The target is a thioredoxin-like fold domain-containing protein from Bacillota.

Target sequence: MMKKKILLLLSVLLLWGCQSTPIPTKTLKQKTTLSFFYVETCSQCKAFKKEAIPYLEKMYGDSLVIQLYDLDDEKTEPIYDKVIDSLQDFDQEFYKKGPFYAVEGYFATVGYTSGDEEELAKDIEKAVNHEELGYELEAYRFLYKES

Starting binder sequence: PLFPVGNEDDVPYVELILPYVRQLMAKYRGDRKIRRRIRRFFTDLLYERYGVSRLFLYDFFAAQ

Every structure and every effect on binding described here comes from computation, not from an experiment.

What happens when the binder's second helix takes two substitutions, Arg36 to Asp and Phe41 to Met? The model cannot place the starting design reliably on the target, so neither old residue has known partners.

Prediction: The pair weakens binding, and the starting design is kept. The variant has no reliable placement either, so the charge reversal, the loss of the aromatic ring or both could be responsible.

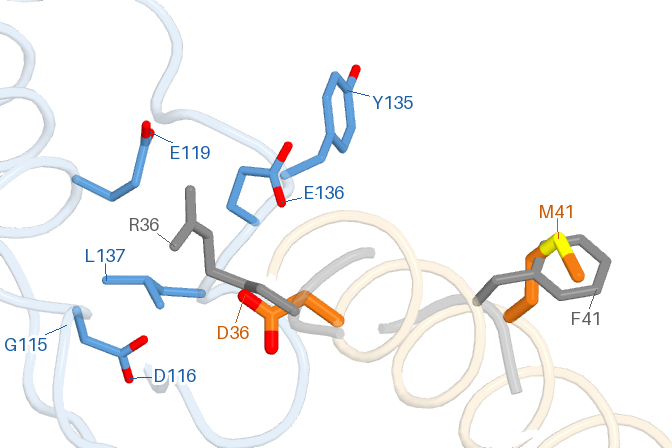
Arg36 to Asp and Phe41 to Met, with old side chains in gray, new ones in orange and target residues, including Asp116 and Glu136, in blue. Throughout, dashed lines are the polar contacts of just the one model drawn; the description keeps to bonds found in a majority of the models.

How does Arg54 to Trp, in the binder's third helix, affect binding? The arginine's contacts are undetermined.

Prediction: This variant is less likely to bind than the start and is dropped. A flexible, positive side chain becomes a bulky ring, but with the binder's position still uncertain, no contact explains the loss.

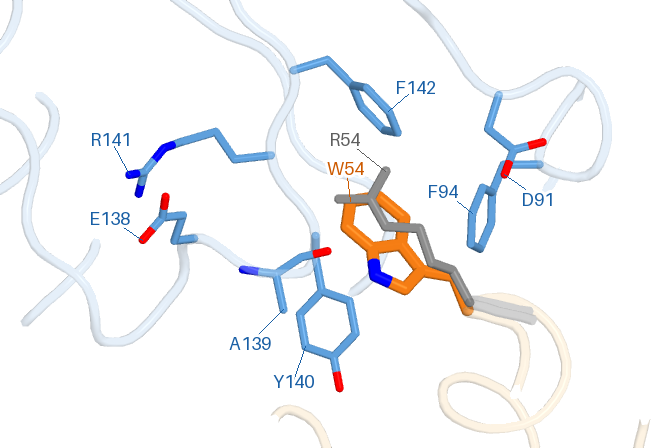
Arg54 to Trp, with target residues including Asp91, Phe94 and Tyr140.

What about Leu57 to Phe, also in the third helix? No target partner can be assigned to this leucine.

Prediction: Binding weakens, so the leucine stays. The larger, stiffer side chain may fit less well, though the complex is too uncertain to show it.

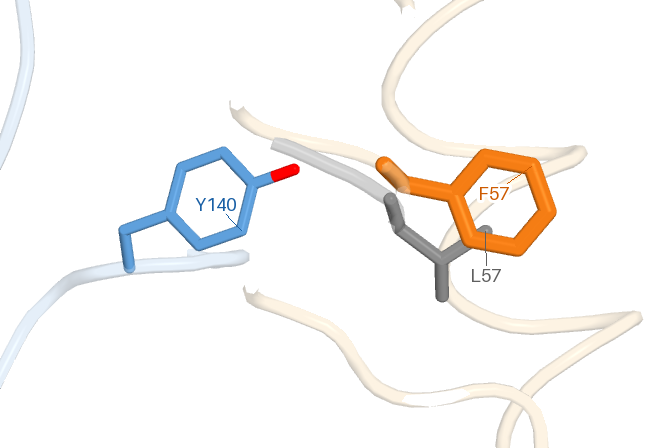
Leu57 to Phe, with the target's Tyr140.

Does reversing a charge with Arg54 to Glu matter? Again, what the arginine touches is unknown.

Prediction: The variant is less likely to bind, and the start remains the best design so far. No dependable arrangement emerges. Both Trp and Glu fare worse here, which suggests that arginine supplies something useful, perhaps its positive charge.

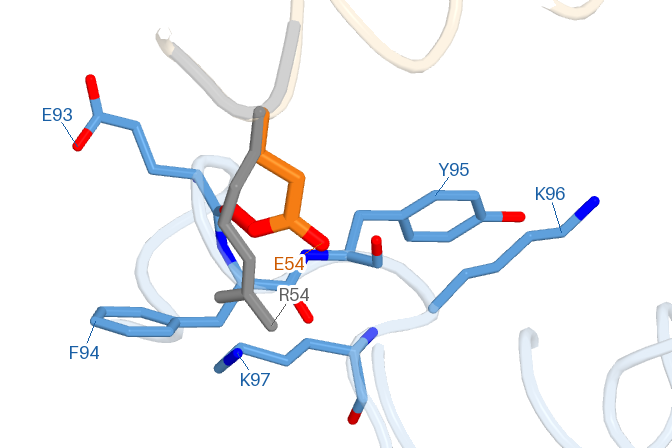
Arg54 to Glu, with the old binder laid onto the new pose and target residues including Glu93, Phe94 and Lys97.

What follows from Phe41 to Tyr, which adds a hydroxyl to a ring in the second helix? The phenylalanine has no established target contacts.

Prediction: Binding is about the same, and the substitution is not kept. The added hydroxyl leaves the binder's placement unresolved.

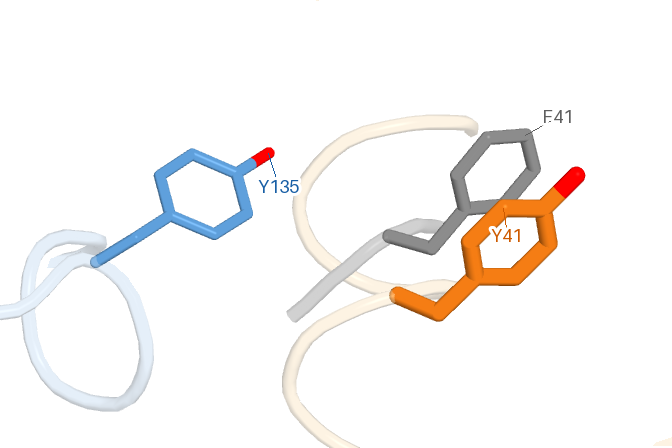
Phe41 to Tyr, with the target's Tyr135.

How does the binder respond to Leu45 to Ile in the same helix? Whether this leucine meets the target is unclear.

Prediction: There is little change, so the start stands. Ile45 makes no consistent contact with the target, which may be why exchanging similar hydrophobic side chains matters little.

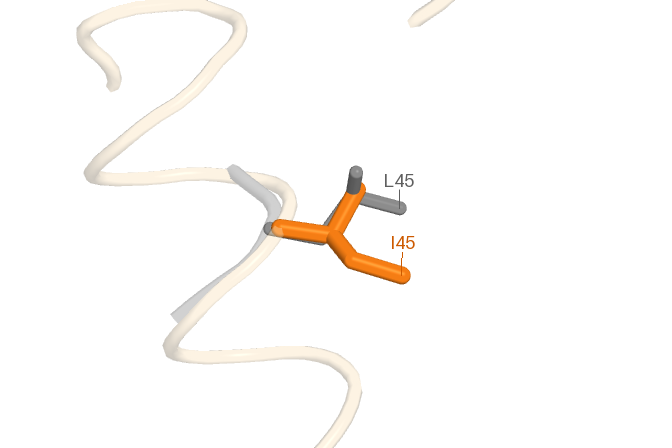
Leu45 to Ile, with no target residue near enough to draw.

What does Thr43 to Glu do in the second helix? The threonine's partners cannot be identified in the starting design.

Prediction: The variant is about as likely to bind as the start and is set aside. It too lacks a trustworthy placement, so it says little about how a negative charge would suit a formed interface.

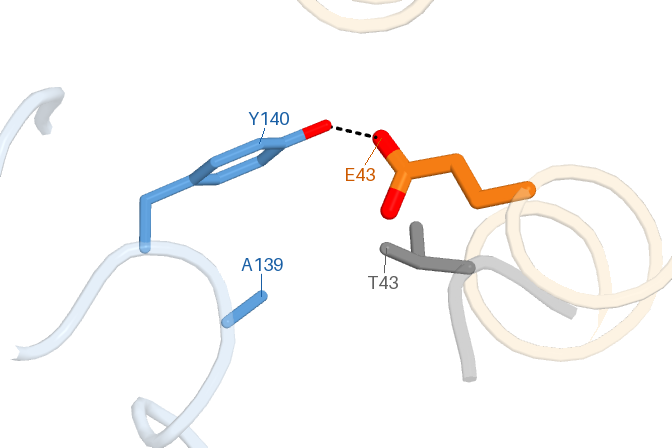
Thr43 to Glu, with the target's Ala139 and Tyr140.

Is binding sensitive to Arg32 to Gln, near the beginning of that helix? This arginine's contacts are also unresolved.

Prediction: Binding is essentially unchanged, and Arg32 stays. Removing the charge while keeping a polar side chain does not settle where the binder sits.

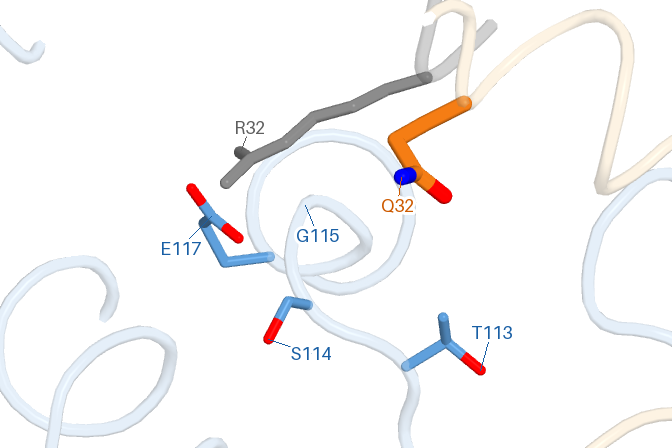
Arg32 to Gln, with target residues including Ser114 and Gly115.

What comes of Asp44 to Leu in the second helix? The aspartate has no assignable partners.

Prediction: Binding strengthens greatly, making this the best design so far. The model now places the binder with confidence, and Leu44 rests against the target's Glu138 and Ala139. A likely reason is that leucine offers nonpolar surface where aspartate would bring a negative charge close to Glu138.

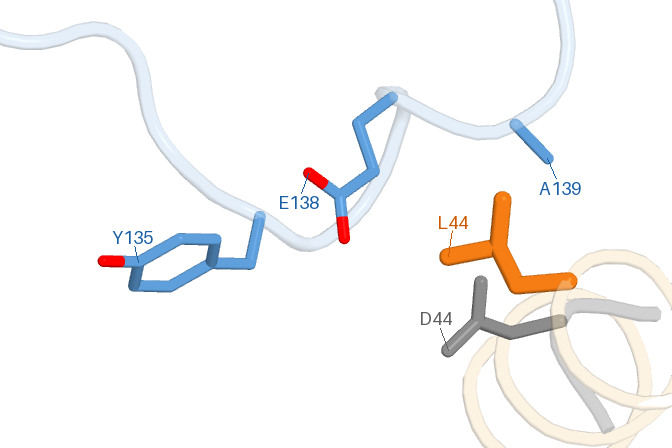
Asp44 to Leu, with the target's Tyr135, Glu138 and Ala139.

With Leu44 in place, what is the effect of Asp9 to Glu? The aspartate lies in the binder's first helix and has no lasting target contact.

Prediction: Binding hardly changes, and Asp9 is retained. Glutamate also makes no regular contact, so a longer side chain of the same charge probably goes unnoticed by the target.

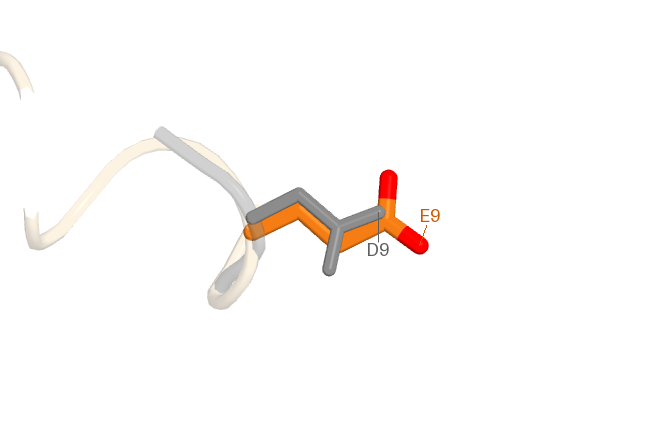
Asp9 to Glu, with no target residue within drawing range.

And Tyr50 to Phe, toward the end of the second helix? The tyrosine does not consistently touch the target.

Prediction: The variant is roughly level with the best design so far and is not adopted. Phenylalanine does not engage the target either, and the hydroxyl appears dispensable.

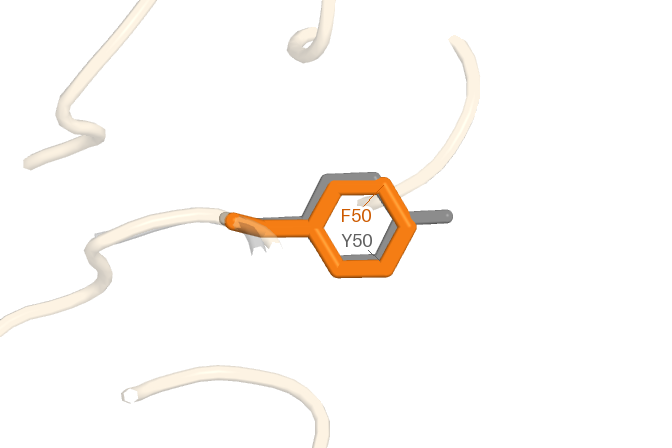
Tyr50 to Phe, with no target residue close enough to show.

What happens with Arg40 to Glu in the second helix? The arginine lies against the target's Tyr135, Glu136 and Glu138, forming a hydrogen bond to the Tyr135 backbone and a salt bridge with Glu138.

Prediction: This variant is more likely to bind and becomes the best design so far. Glu40 nestles against the target's Glu136, Leu137 and Ala139 and hydrogen bonds to the backbone of Glu138 and Ala139. The binder's Arg39 also goes from simply touching the target's Thr113 to hydrogen bonding with it. A carboxylate can accept hydrogen bonds from backbone NH groups, which may explain why it suits even this acidic loop.

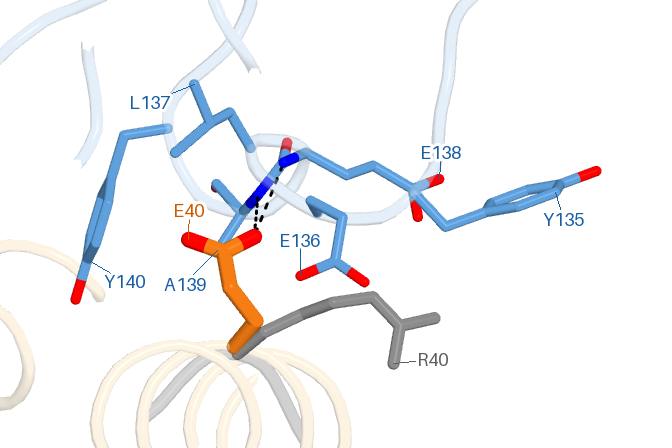
Arg40 to Glu, with the target loop from Tyr135 to Tyr140.

How do Leu44 to Ser and Leu55 to Asp act together? Leu44 touches the target's Glu138 and Ala139, while Leu55, in the third helix, sits against its Glu93, Phe94 and Lys97.

Prediction: Binding weakens sharply, so both leucines stay. The model can no longer position the binder reliably. Losing two hydrophobic contacts is a plausible cause, and Asp55 might also repel the target's Glu93, but the two effects cannot be separated.

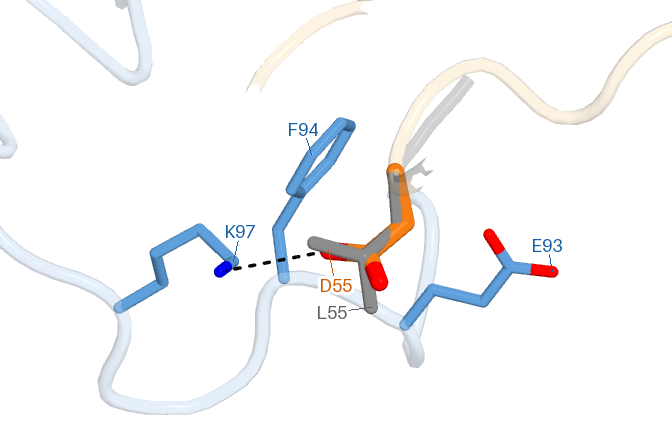
Leu55 to Asp, with the target's Glu93, Phe94 and Lys97.

What does Ala62 to Gln do in the third helix? The alanine only grazes the target's Gln44.

Prediction: Binding stays much the same, and the substitution is not carried forward. The longer glutamine makes fuller contact with Gln44, but this apparently adds little.

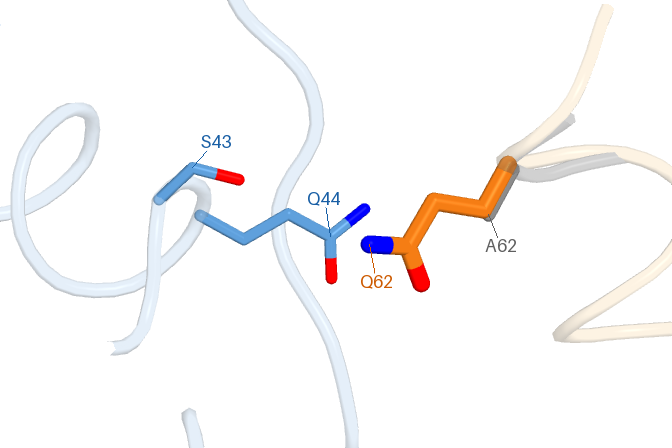
Ala62 to Gln, with the target's Ser43 and Gln44.

How does Arg39 to Gln fare in the second helix? The arginine forms a hydrogen bond with the target's Thr113 and a salt bridge with its Asp116.

Prediction: The variant is far less likely to bind, and Arg39 is kept. Gln39 loses both interactions and merely brushes the target's Tyr140. The binder's Arg32 gains a hydrogen bond to the target's Ser114 backbone, but Arg36 loses its salt bridge to the target's Glu136, Arg37 its packing there, and Leu44 its contact with the target's Glu138. Arginine's reach and charge probably help hold the whole helix in position.

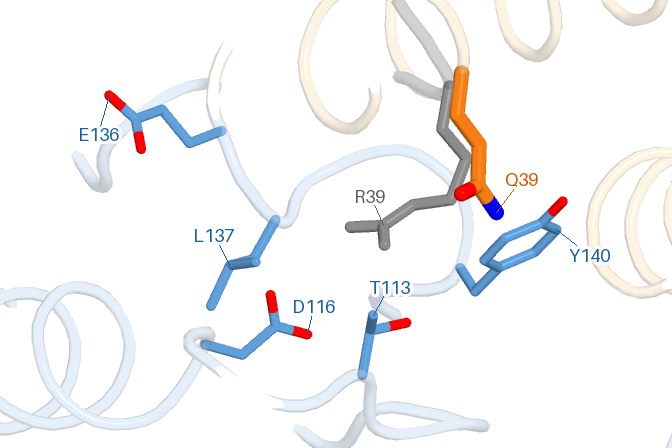
Arg39 to Gln, with target residues including Thr113, Asp116 and Tyr140.

What results from pairing Arg37 to Tyr with Ser53 to Thr? Arg37, in the second helix, lies against the target's Glu136 and forms a salt bridge with it. Ser53, in a binder loop, hydrogen bonds to the target's Glu93.

Prediction: Together they weaken binding, and neither is kept. Tyr37 still touches Glu136 but offers a hydrogen bond in place of the salt bridge, while Thr53 scarcely reaches Glu93. Either change could account for the decline.

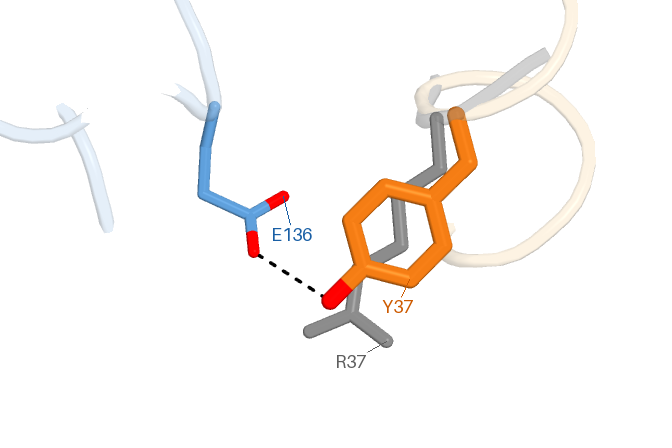
Arg37 to Tyr, with the target's Glu136.

What about Leu16 to Ala together with Tyr58 to Phe? Leu16, in the first helix, has no persistent target contact. Tyr58, in the third, sits among the target's Phe94, Lys97, Val110, Gly111 and Tyr140, hydrogen bonding to Gln44 and, through its own backbone, to Tyr140.

Prediction: The pair strengthens binding, and both substitutions join the best design so far. Phe58 keeps the ring's contacts and the backbone bond but loses the bond to Gln44. Ala16 does not engage the target, and the binder's Leu44 slips off the target's Glu138. The largely nonpolar pocket may prefer a ring without a hydroxyl, though neither substitution is tested alone.

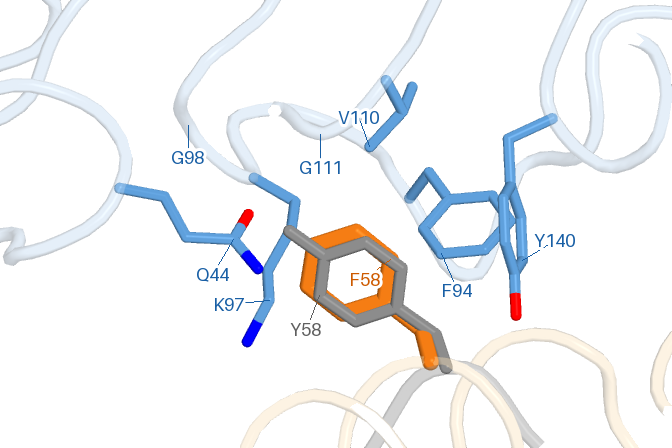
Tyr58 to Phe, with target residues including Gln44, Phe94, Val110 and Tyr140.

How does the second helix respond to Glu40 to Arg combined with Thr43 to Glu? Glu40 touches the target's Glu136, Leu137 and Ala139 and bonds to the backbone of Glu138 and Ala139. Thr43 rests on the target's Ala139 and Tyr140, hydrogen bonding to the latter.

Prediction: The variant is much less likely to bind and is discarded. Arg40 returns to the target's Tyr135 and its salt bridge with Glu138, while Glu43 holds on to Tyr140 but loses Ala139. The binder's Arg32 gains contact with the target's Gly115, but Arg37 and Arg39 lose their salt bridges to the target's Glu136 and Asp116. Undoing the earlier gain at position 40 probably contributes. Glu43 may too, since its earlier neutral result comes from a binder with no settled placement.

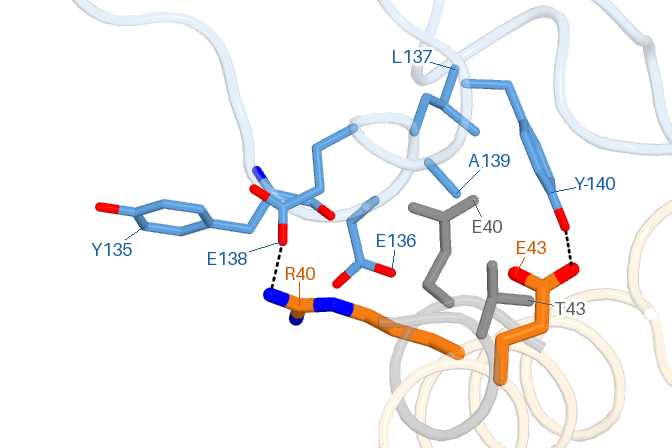
Glu40 to Arg and Thr43 to Glu, with target residues Tyr135 to Tyr140.

The best design overall carries Leu16 to Ala, Arg40 to Glu, Asp44 to Leu and Tyr58 to Phe. By the model, it has a well-defined interface and is far more likely to bind than the start.

Final binder sequence: PLFPVGNEDDVPYVEAILPYVRQLMAKYRGDRKIRRRIREFFTLLLYERYGVSRLFLFDFFAAQ

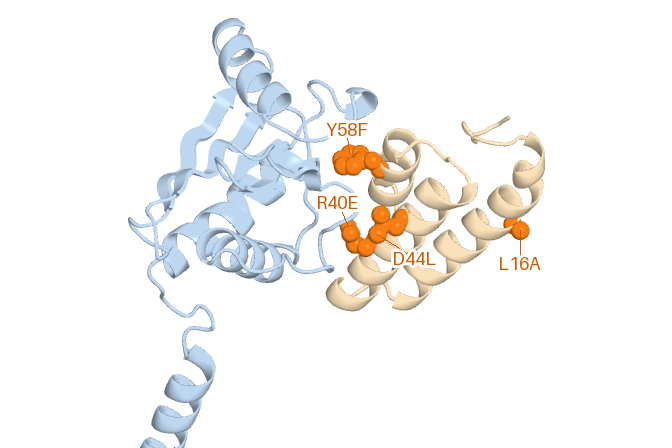
The whole final complex, with the target in pale blue, the binder in pale orange and side chains that differ from the start as orange spheres.

The predictions favor a binder that meets this target with two helices. Along the second helix, they favor a hydrophobic Leu44 against the target's Ala139, a hydrogen bond acceptor such as Glu40 facing the backbone of the target's Glu138 and Ala139, and a long, positive Arg39 reaching the target's Thr113 and Asp116. The binder's Arg36 and Arg37 add salt bridges to the acidic surface formed by Asp116 and Glu136, and its small, polar Thr43 bonds to the target's Tyr140.

Along the third helix, the favored design sets nonpolar Leu55 and aromatic Phe58 against the target's Phe94 and Lys97. Around them, the binder's Arg54 and Asp59 pair with the target's Asp91 and Lys97 respectively, and Ser53 in the preceding loop bonds to the target's Glu93.

The predictions argue against removing the positive charge at binder positions 39 or 54, making 44 and 55 polar together, or combining Tyr37 with Thr53. They also caution against choosing by charge alone: at position 40, a glutamate that bonds to the acidic loop's backbone is predicted to bind better than an arginine that forms a salt bridge with it.